User: A binder for this site on a Haloarcula NUDIX hydrolase has to satisfy a strand's backbone hydrogen bonds while covering hydrophobic side chains set among charged ones. How do mutations affect that fit?

Target: MVSDGETREDVQDRLERLEQVYGAVTVNQTTYEVDDERYRRVATGSGREGAEVHVVVRNEADDVLVREGERGWTVPRGQIAGEETPEAAAKRIVRENVGVNCVIEDIDSAIITGYCNSDDPSAETVYQLVIVFAADVDEPPSTETDQVRWDAEPSVAGVESVR

Starting minibinder: DFLERLKNKPIYDARLDGNVLRVKLPDGVVRFPFDDFENASEEEKDKLAEIVVSRVRRFKFEMEDQ

Predicted structure:
């Protein structure tokens, strides 16, 4: 059987491994109720497979590095690929998204998203995990462009997760 | 008046259902667990509103991309 979405147990196993490396991790849980078409995309693997990584990169002024995508400003983000560790993925994603090197400080939080099928309440909830890393830029060069900037009030970036 | 704060951000179709905040959007519903809402301070409610806005934005981003 091919399971492209994750079970709750799968997500918990990933979190336990992260906690062995980083200590206790703040976990935020959100549930989405979506229609059958969207649910199937997540459940059948047309969406995301495995954990996704977001990286909050800060400079000495405590500003957050953000990039402009099609739908607005976000922090660097992407999927873990192959057998790379989550930390290696985070560094790679920052380089690919914004062209800088960073030093991973810690895990800021983990976000568990459950997907429920609003058209079929008997369908199992499928889960996705997002790991949010905290990082510092290694050298403070100017990286700002029309598409990359330092944001002093990161609520615009939409990524800071606080309980 | 927490639901009124959400209208200013602008989230108009939100309801508290027990310990769960439900935000209805065109592409689905975002649910937030929300313990002890009745005893939250004004500052805690402002912070929670920011969290809700952030998660709704993320939902919209995820639904459009996928």
């Amino acid at each position: 059987m091919v399971s492209d979405g994750e079970t709750r147990e799968d997500v918990q196993d990933r979190l336990e491994r992260l906690e062995q490396v980083y200590g206790a991790v703040t976990v935020n849980q959100t549930t989405y109720e979506v229609d059958d078409e969207r649910y199937r995309r997540v459940a059948t693997g047309s969406g995301r497979e495995g954990a996704e990584v977001h990286v909050v990169v800060r400079n000495e002024a405590d500003d957050v590095l953000v990039r402009e995508g099609e739908r607005g400003w976000t922090v660097p983000r992407g999927q873990i690929a192959g057998e790379e560790t989550p930390e290696a993925a985070a560094k790679r994603i920052v380089r690919e998204n914004v062209g800088v090197n960073c030093v991973i400080e810690d895990i800021d939080s983990a976000i568990i998203t459950g997907y429920c099928n609003s058209d079929d309440p008997s369908a199992e909830t499928v889960y996705q995990l997002v790991i949010v890393f905290a990082a510092d830029v290694d050298e403070p060069p100017s990286t700002e462009t029309d598409q990359v900037r330092w944001d002093a009030e990161p609520s615009v970036a939409g990524v800071e997760s606080v309980r | 008046d927490f639901l009124e704060r959400l209208k200013n951000k602008p989230i108009y179709d939100a309801r508290l259902d027990g310990n769960v905040l439900r935000v209805k959007l065109p592409d689905g519903v975002v649910r937030f667990p929300f313990d002890d809402f009745e005893n939250a301070s004004e500052e805690e409610k402002d912070k929670l509103a920011e969290i809700v806005v952030s998660r709704v934005r993320r939902f919209k981003f995820e639904m459009e991309d996928q």

Reply: The structures are modelled, so every binding effect is a prediction, not a measurement. Each binder mutant is built from, and compared with, the best design so far, and only improvements carry forward.

User: Does p.Met63Phe improve binding?

Reply: No, predicted binding is far worse. Met63, in the binder's second helix, rests against target Val34 and Arg38. The mutant has no reliable placement, so perhaps the rigid ring cannot fit this arrangement.

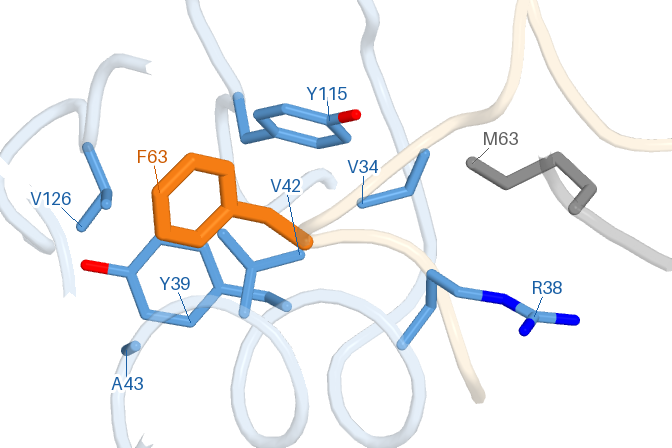
p.Met63Phe overlaid on the earlier pose near target Val34 and Arg38, with the old side chain gray, the new orange and target residues blue. Dashes in these pictures mark polar contacts in a single prediction; some don't hold up in repeat predictions, and the text doesn't count them.

User: What's the verdict on p.Arg22Gln?

Reply: Unfavourable, with much weaker binding predicted. Arg22, on the binder's second strand, forms a salt bridge with target Glu33. Neutral glutamine cannot, which may explain why the mutant's position becomes uncertain.

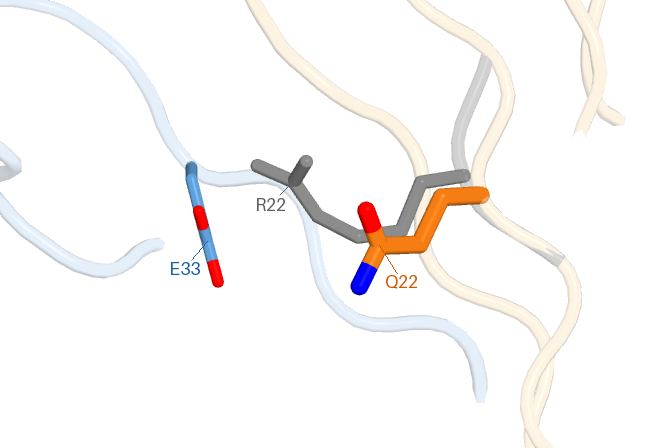
p.Arg22Gln beside target Glu33.

User: Should p.Phe59Val with p.Asp65Tyr keep, gain or lose binding?

Reply: It is expected to lose binding. The binder's helical Phe59 covers target Tyr32 and Val34, while its loop Asp65 pairs with target Arg71. No dependable complex emerges, and losing either the ring or the charge could be responsible.

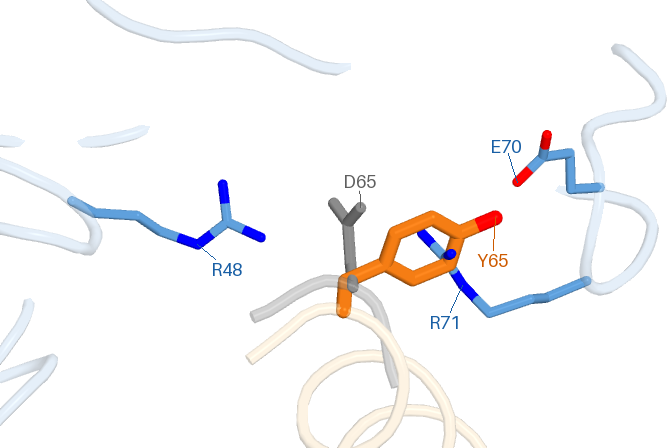
p.Asp65Tyr overlaid on the earlier pose near target Glu70 and Arg71.

User: True or false: p.Leu48Met with p.Ile51Phe costs some binding.

Reply: False; predicted binding improves greatly, and both second-helix mutations carry forward. Position 48 has no stable contact before or after. Ile51 only grazes target Arg163, whereas Phe51 lies against target Asn28, Gln29 and Ile111, a surface that plausibly suits a broad ring. The binder shifts, gaining backbone hydrogen bonds with target Thr30 and Tyr32 but losing a salt bridge to target Arg77. Neither mutation can be credited alone.

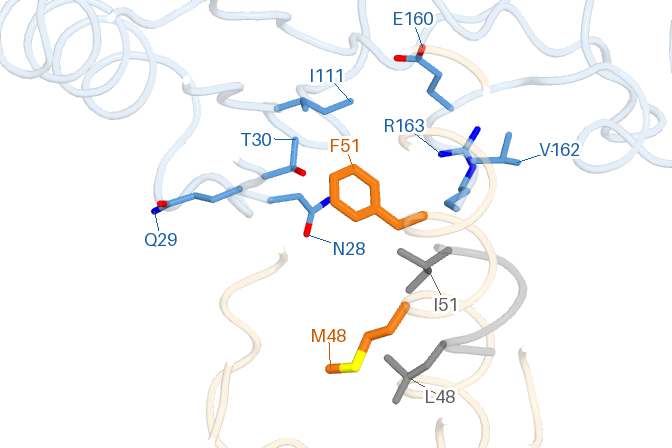
p.Leu48Met and p.Ile51Phe with target Asn28, Gln29 and Ile111.

User: Would you expect p.Glu50Arg to loosen the hold?

Reply: No, the predicted hold is about the same. Neither side chain at this helical position steadily touches the target, probably why reversing the charge is tolerated.

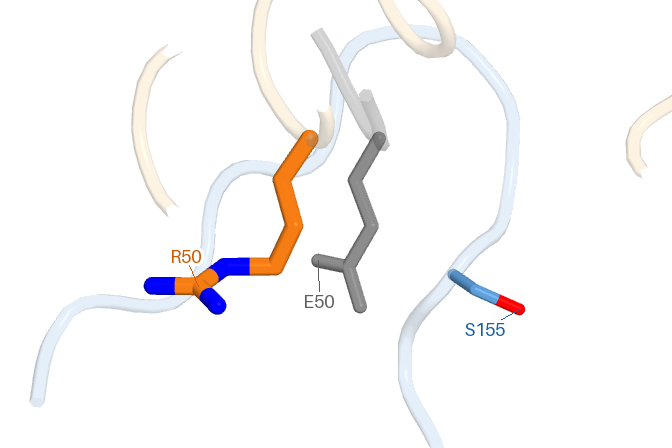
p.Glu50Arg near target Ser155.

User: Does p.Gly28Arg with p.Phe59Trp improve binding?

Reply: No, modelled binding is far worse, with no reliable placement. Gly28, on the binder's third strand, skims target Glu33, and Phe59 sits on target Tyr32 and Val34. Either larger replacement might crowd the interface.

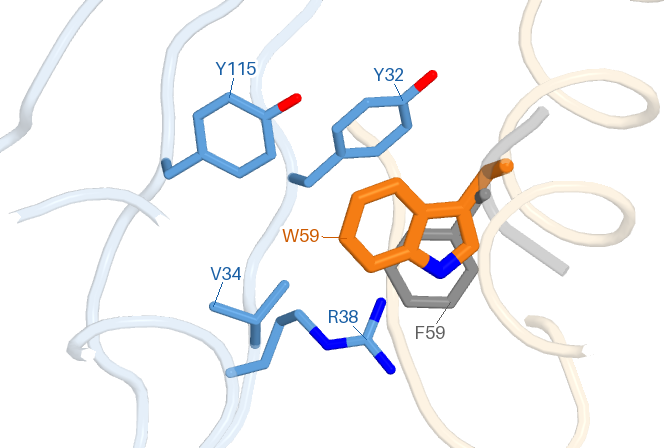
p.Phe59Trp near target Tyr32 and Val34.

User: What's the verdict on p.Gly28Ile with p.Glu50His?

Reply: Strongly unfavourable in the prediction. Ile28 reaches target Val34, and His50 newly brushes target Ser155 and Val159. The binder shifts and loses hydrogen bonds to target Thr30 and Tyr115, suggesting that the added contacts compromise the overall fit.

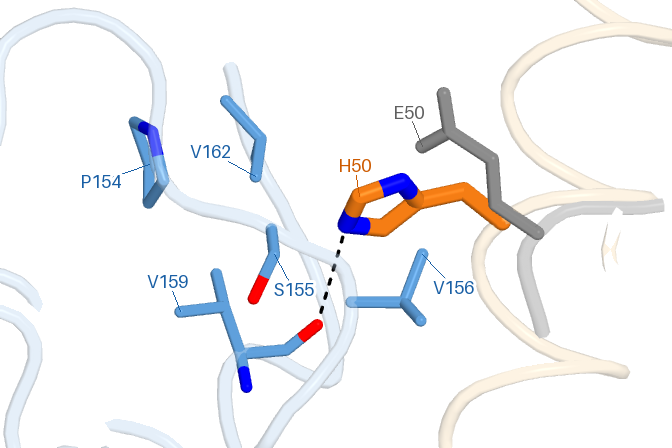
p.Glu50His near target Ser155 and Val159.

User: Is p.Phe51Met with p.Phe61Ile expected to keep, gain or lose binding?

Reply: It is predicted to lose binding. Met51 only grazes target Asn28, giving up the ring's packing there and on target Gln29 and Ile111. Along the helix, position 61 trades target Arg71 for Ala157. Either lost ring could matter.

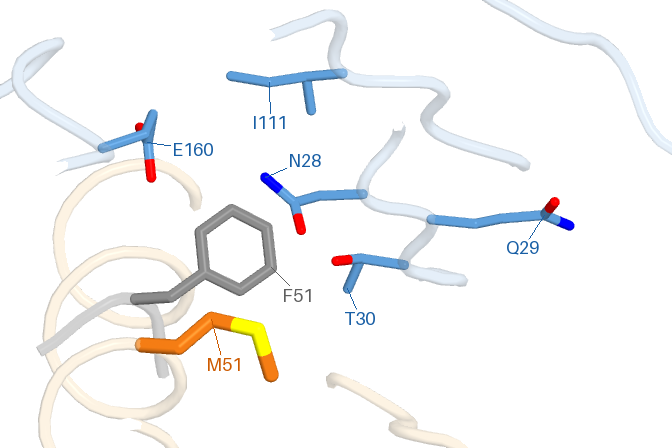
p.Phe51Met near target Asn28, Gln29 and Ile111.

User: True or false: p.Phe59Leu costs some binding.

Reply: True, and the computed loss is large. Leu59 keeps target Tyr32 but loses Val34, and binder Phe51 leaves target Ile111. Leucine is hydrophobic but apparently cannot span the same patch.

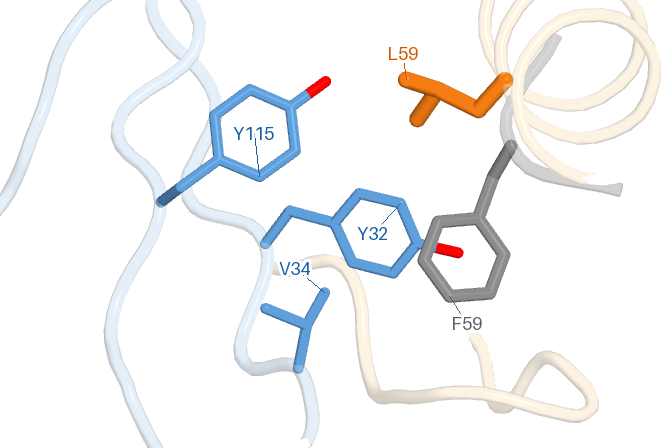
p.Phe59Leu near target Tyr32, Val34 and Tyr115.

User: Would p.Pro33Phe with p.Glu50Arg loosen the hold?

Reply: Yes, the predicted hold loosens sharply, leaving the placement uncertain. The binder's third-strand Pro33 nestles against target Gln29, while Glu50 has no steady partner. Since p.Glu50Arg alone is neutral, the bulky ring at 33 is the likelier cause.

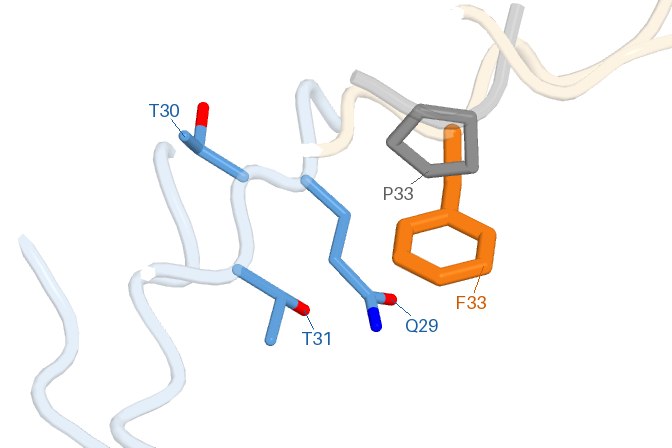
p.Pro33Phe near target Gln29, Thr30 and Thr31.

User: Does p.Met63Phe improve binding in the best design so far?

Reply: Yes, predicted binding improves, and the mutation carries forward. Met63 here touches only target Arg38. Phe63 settles among target Tyr32, Val34, Arg38, Val42 and Tyr115, a largely hydrophobic pocket suited to a ring, and binder Asp27 gains a salt bridge to that arginine. The same mutation harms the starting design, so the intervening shift in pose may make the pocket reachable.

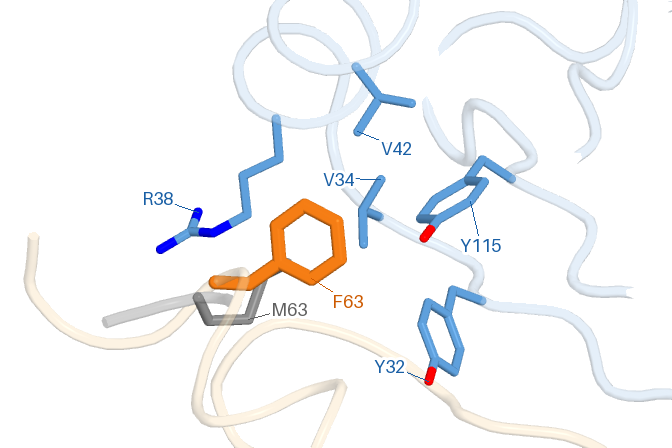
p.Met63Phe among target Tyr32, Val34, Arg38, Val42 and Tyr115.

User: What's the verdict on p.Pro33Leu with p.Arg55Glu?

Reply: Neutral, with predicted binding about unchanged. Leu33 retains little of proline's contact with target Gln29. In the helix, Glu55 keeps arginine's packing on target Thr30 and Ile111 and adds a hydrogen bond to that threonine. Gains and losses may cancel.

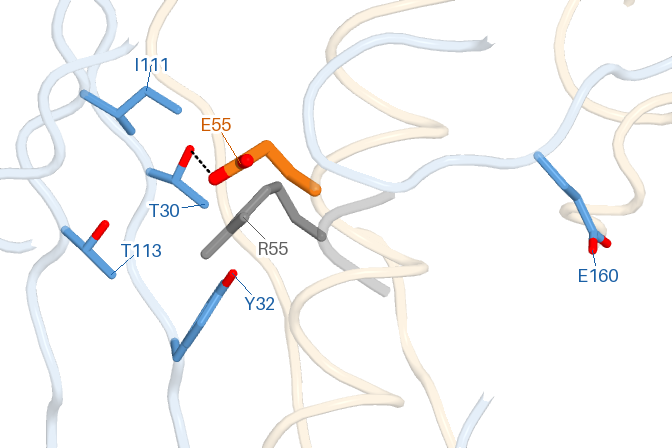
p.Arg55Glu near target Thr30, Tyr32 and Ile111.

User: Should p.Phe61Tyr keep, gain or lose binding?

Reply: It is expected to keep it. Both rings lean on target Arg71, and the hydroxyl seems to add little.

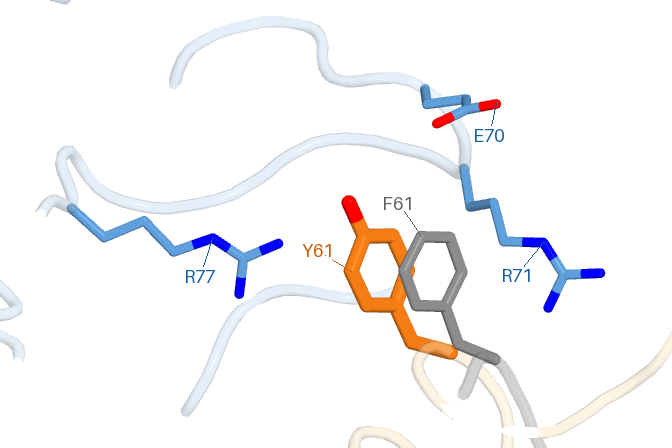
p.Phe61Tyr near target Arg71 and Arg77.

User: True or false: p.Val30Leu with p.Pro33Thr costs some binding.

Reply: True, modelled binding weakens. Leu30 touches target Tyr32 as valine does, but Thr33 loses target Gln29. Between them, binder Arg31 loses a backbone hydrogen bond to target Thr30, so either mutation may disturb the strand's fit.

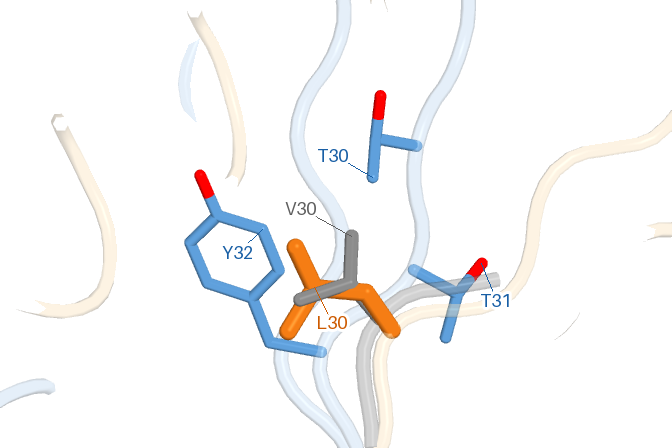
p.Val30Leu near target Thr30, Thr31 and Tyr32.

User: Would you expect p.Phe59Ile to loosen the hold?

Reply: Yes, it is predicted to loosen greatly. Like leucine, Ile59 holds target Tyr32 but misses Val34, again suggesting that the flat ring is needed to bridge them.

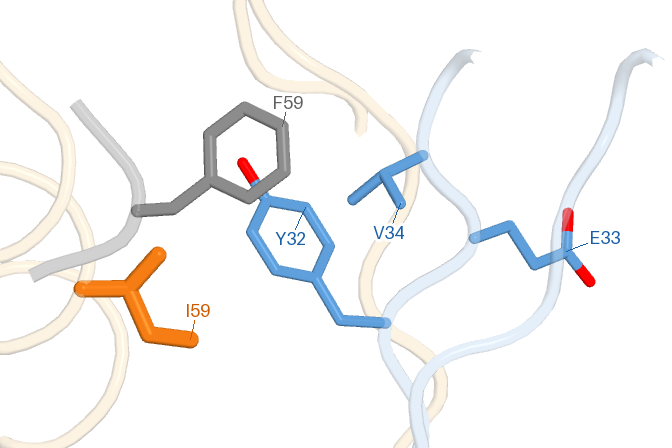
p.Phe59Ile near target Tyr32 and Val34.

User: Does p.Arg55Lys with p.Glu62Lys improve binding?

Reply: No, computed binding is far worse. In the binder's helix, Arg55 lies against target Thr30 and Ile111, and Glu62 hydrogen-bonds to target Tyr115. Lysines could upset the packing or the charge balance, but there is no dependable complex to show which.

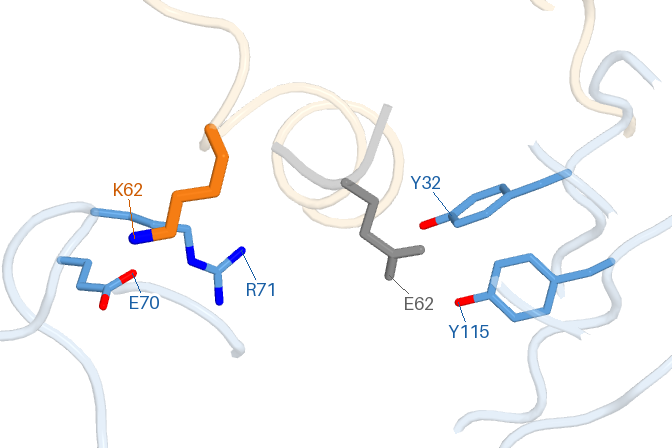
p.Glu62Lys overlaid on the earlier pose near target Arg71 and Tyr115.

User: What's the verdict on p.Gly28Ile with p.Gln66Phe?

Reply: Unfavourable, with much weaker binding expected. Ile28 again meets target Val34, and the binder's previously unengaged last residue reaches target Arg41. As in the other Ile28 mutant, the binder shifts and loses hydrogen bonds to target Thr30 and Tyr115. That casts suspicion on bulk at 28 without isolating it.

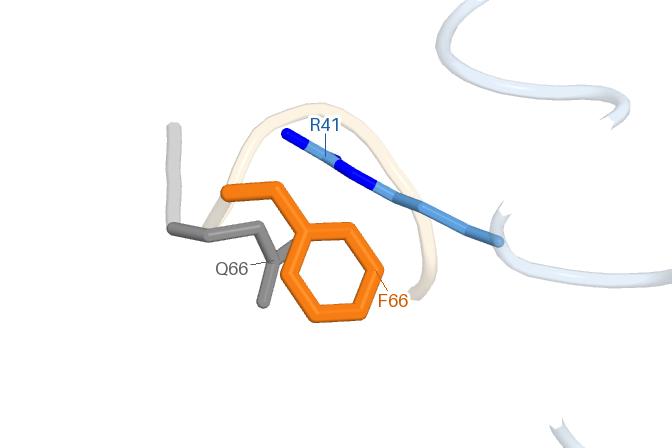
p.Gln66Phe beside target Arg41.

User: Is p.Pro10Tyr with p.Arg55Glu expected to keep, gain or lose binding?

Reply: It is predicted to gain binding, and both mutations carry forward. Loop position 10 has no stable contact either way. Glu55 keeps the packing on target Thr30 and Ile111 and hydrogen-bonds to that threonine. Binder Arg58 engages target Tyr32 and no longer sits close to target Arg77, possibly easing repulsion. Since p.Arg55Glu is neutral alongside p.Pro33Leu, each mutation's share remains unclear.

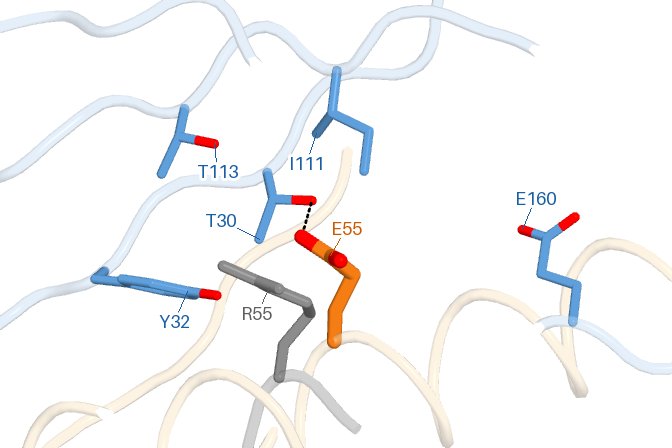
p.Arg55Glu near target Thr30, Ile111 and Thr113.

User: Which design is best overall?

Reply: The one carrying p.Pro10Tyr, p.Leu48Met, p.Ile51Phe, p.Arg55Glu and p.Met63Phe. It is predicted to bind far better than the start, with a confidently modelled interface.

Final minibinder: DFLERLKNKYIYDARLDGNVLRVKLPDGVVRFPFDDFENASEEEKDKMAEFVVSEVRRFKFEFEDQ

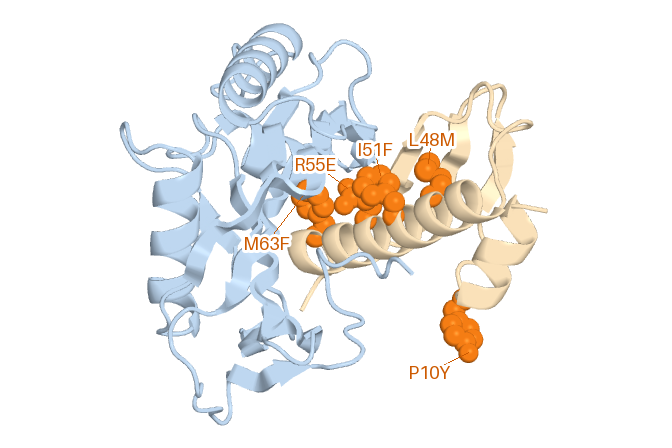
The final complex, with the target pale blue, the binder pale orange and changed side chains as orange spheres.

User: What does this target want from a binder?

Reply: The predictions favour a paired strand beside an aromatic helix. Binder Val29 and Arg31 make backbone hydrogen bonds with target Glu33 and Thr31, while binder Arg22 and Arg31 offer that glutamate positive charge. On the helix, Phe51 covers target Asn28 and Ile111, Phe59 bridges target Tyr32 and Val34, and phenylalanine or tyrosine at 61 meets target Arg71. Phe63 fills the pocket by target Val42 and Tyr115, apparently only once the pose allows. Binder Glu55 and Glu62 hydrogen-bond to target Thr30 and Tyr115.

In the binder, the predictions argue against neutralising Arg22 or putting aliphatic side chains at 59. Less directly, paired mutations warn against enlarging Gly28, a ring in place of Pro33, and lysines at 55 and 62.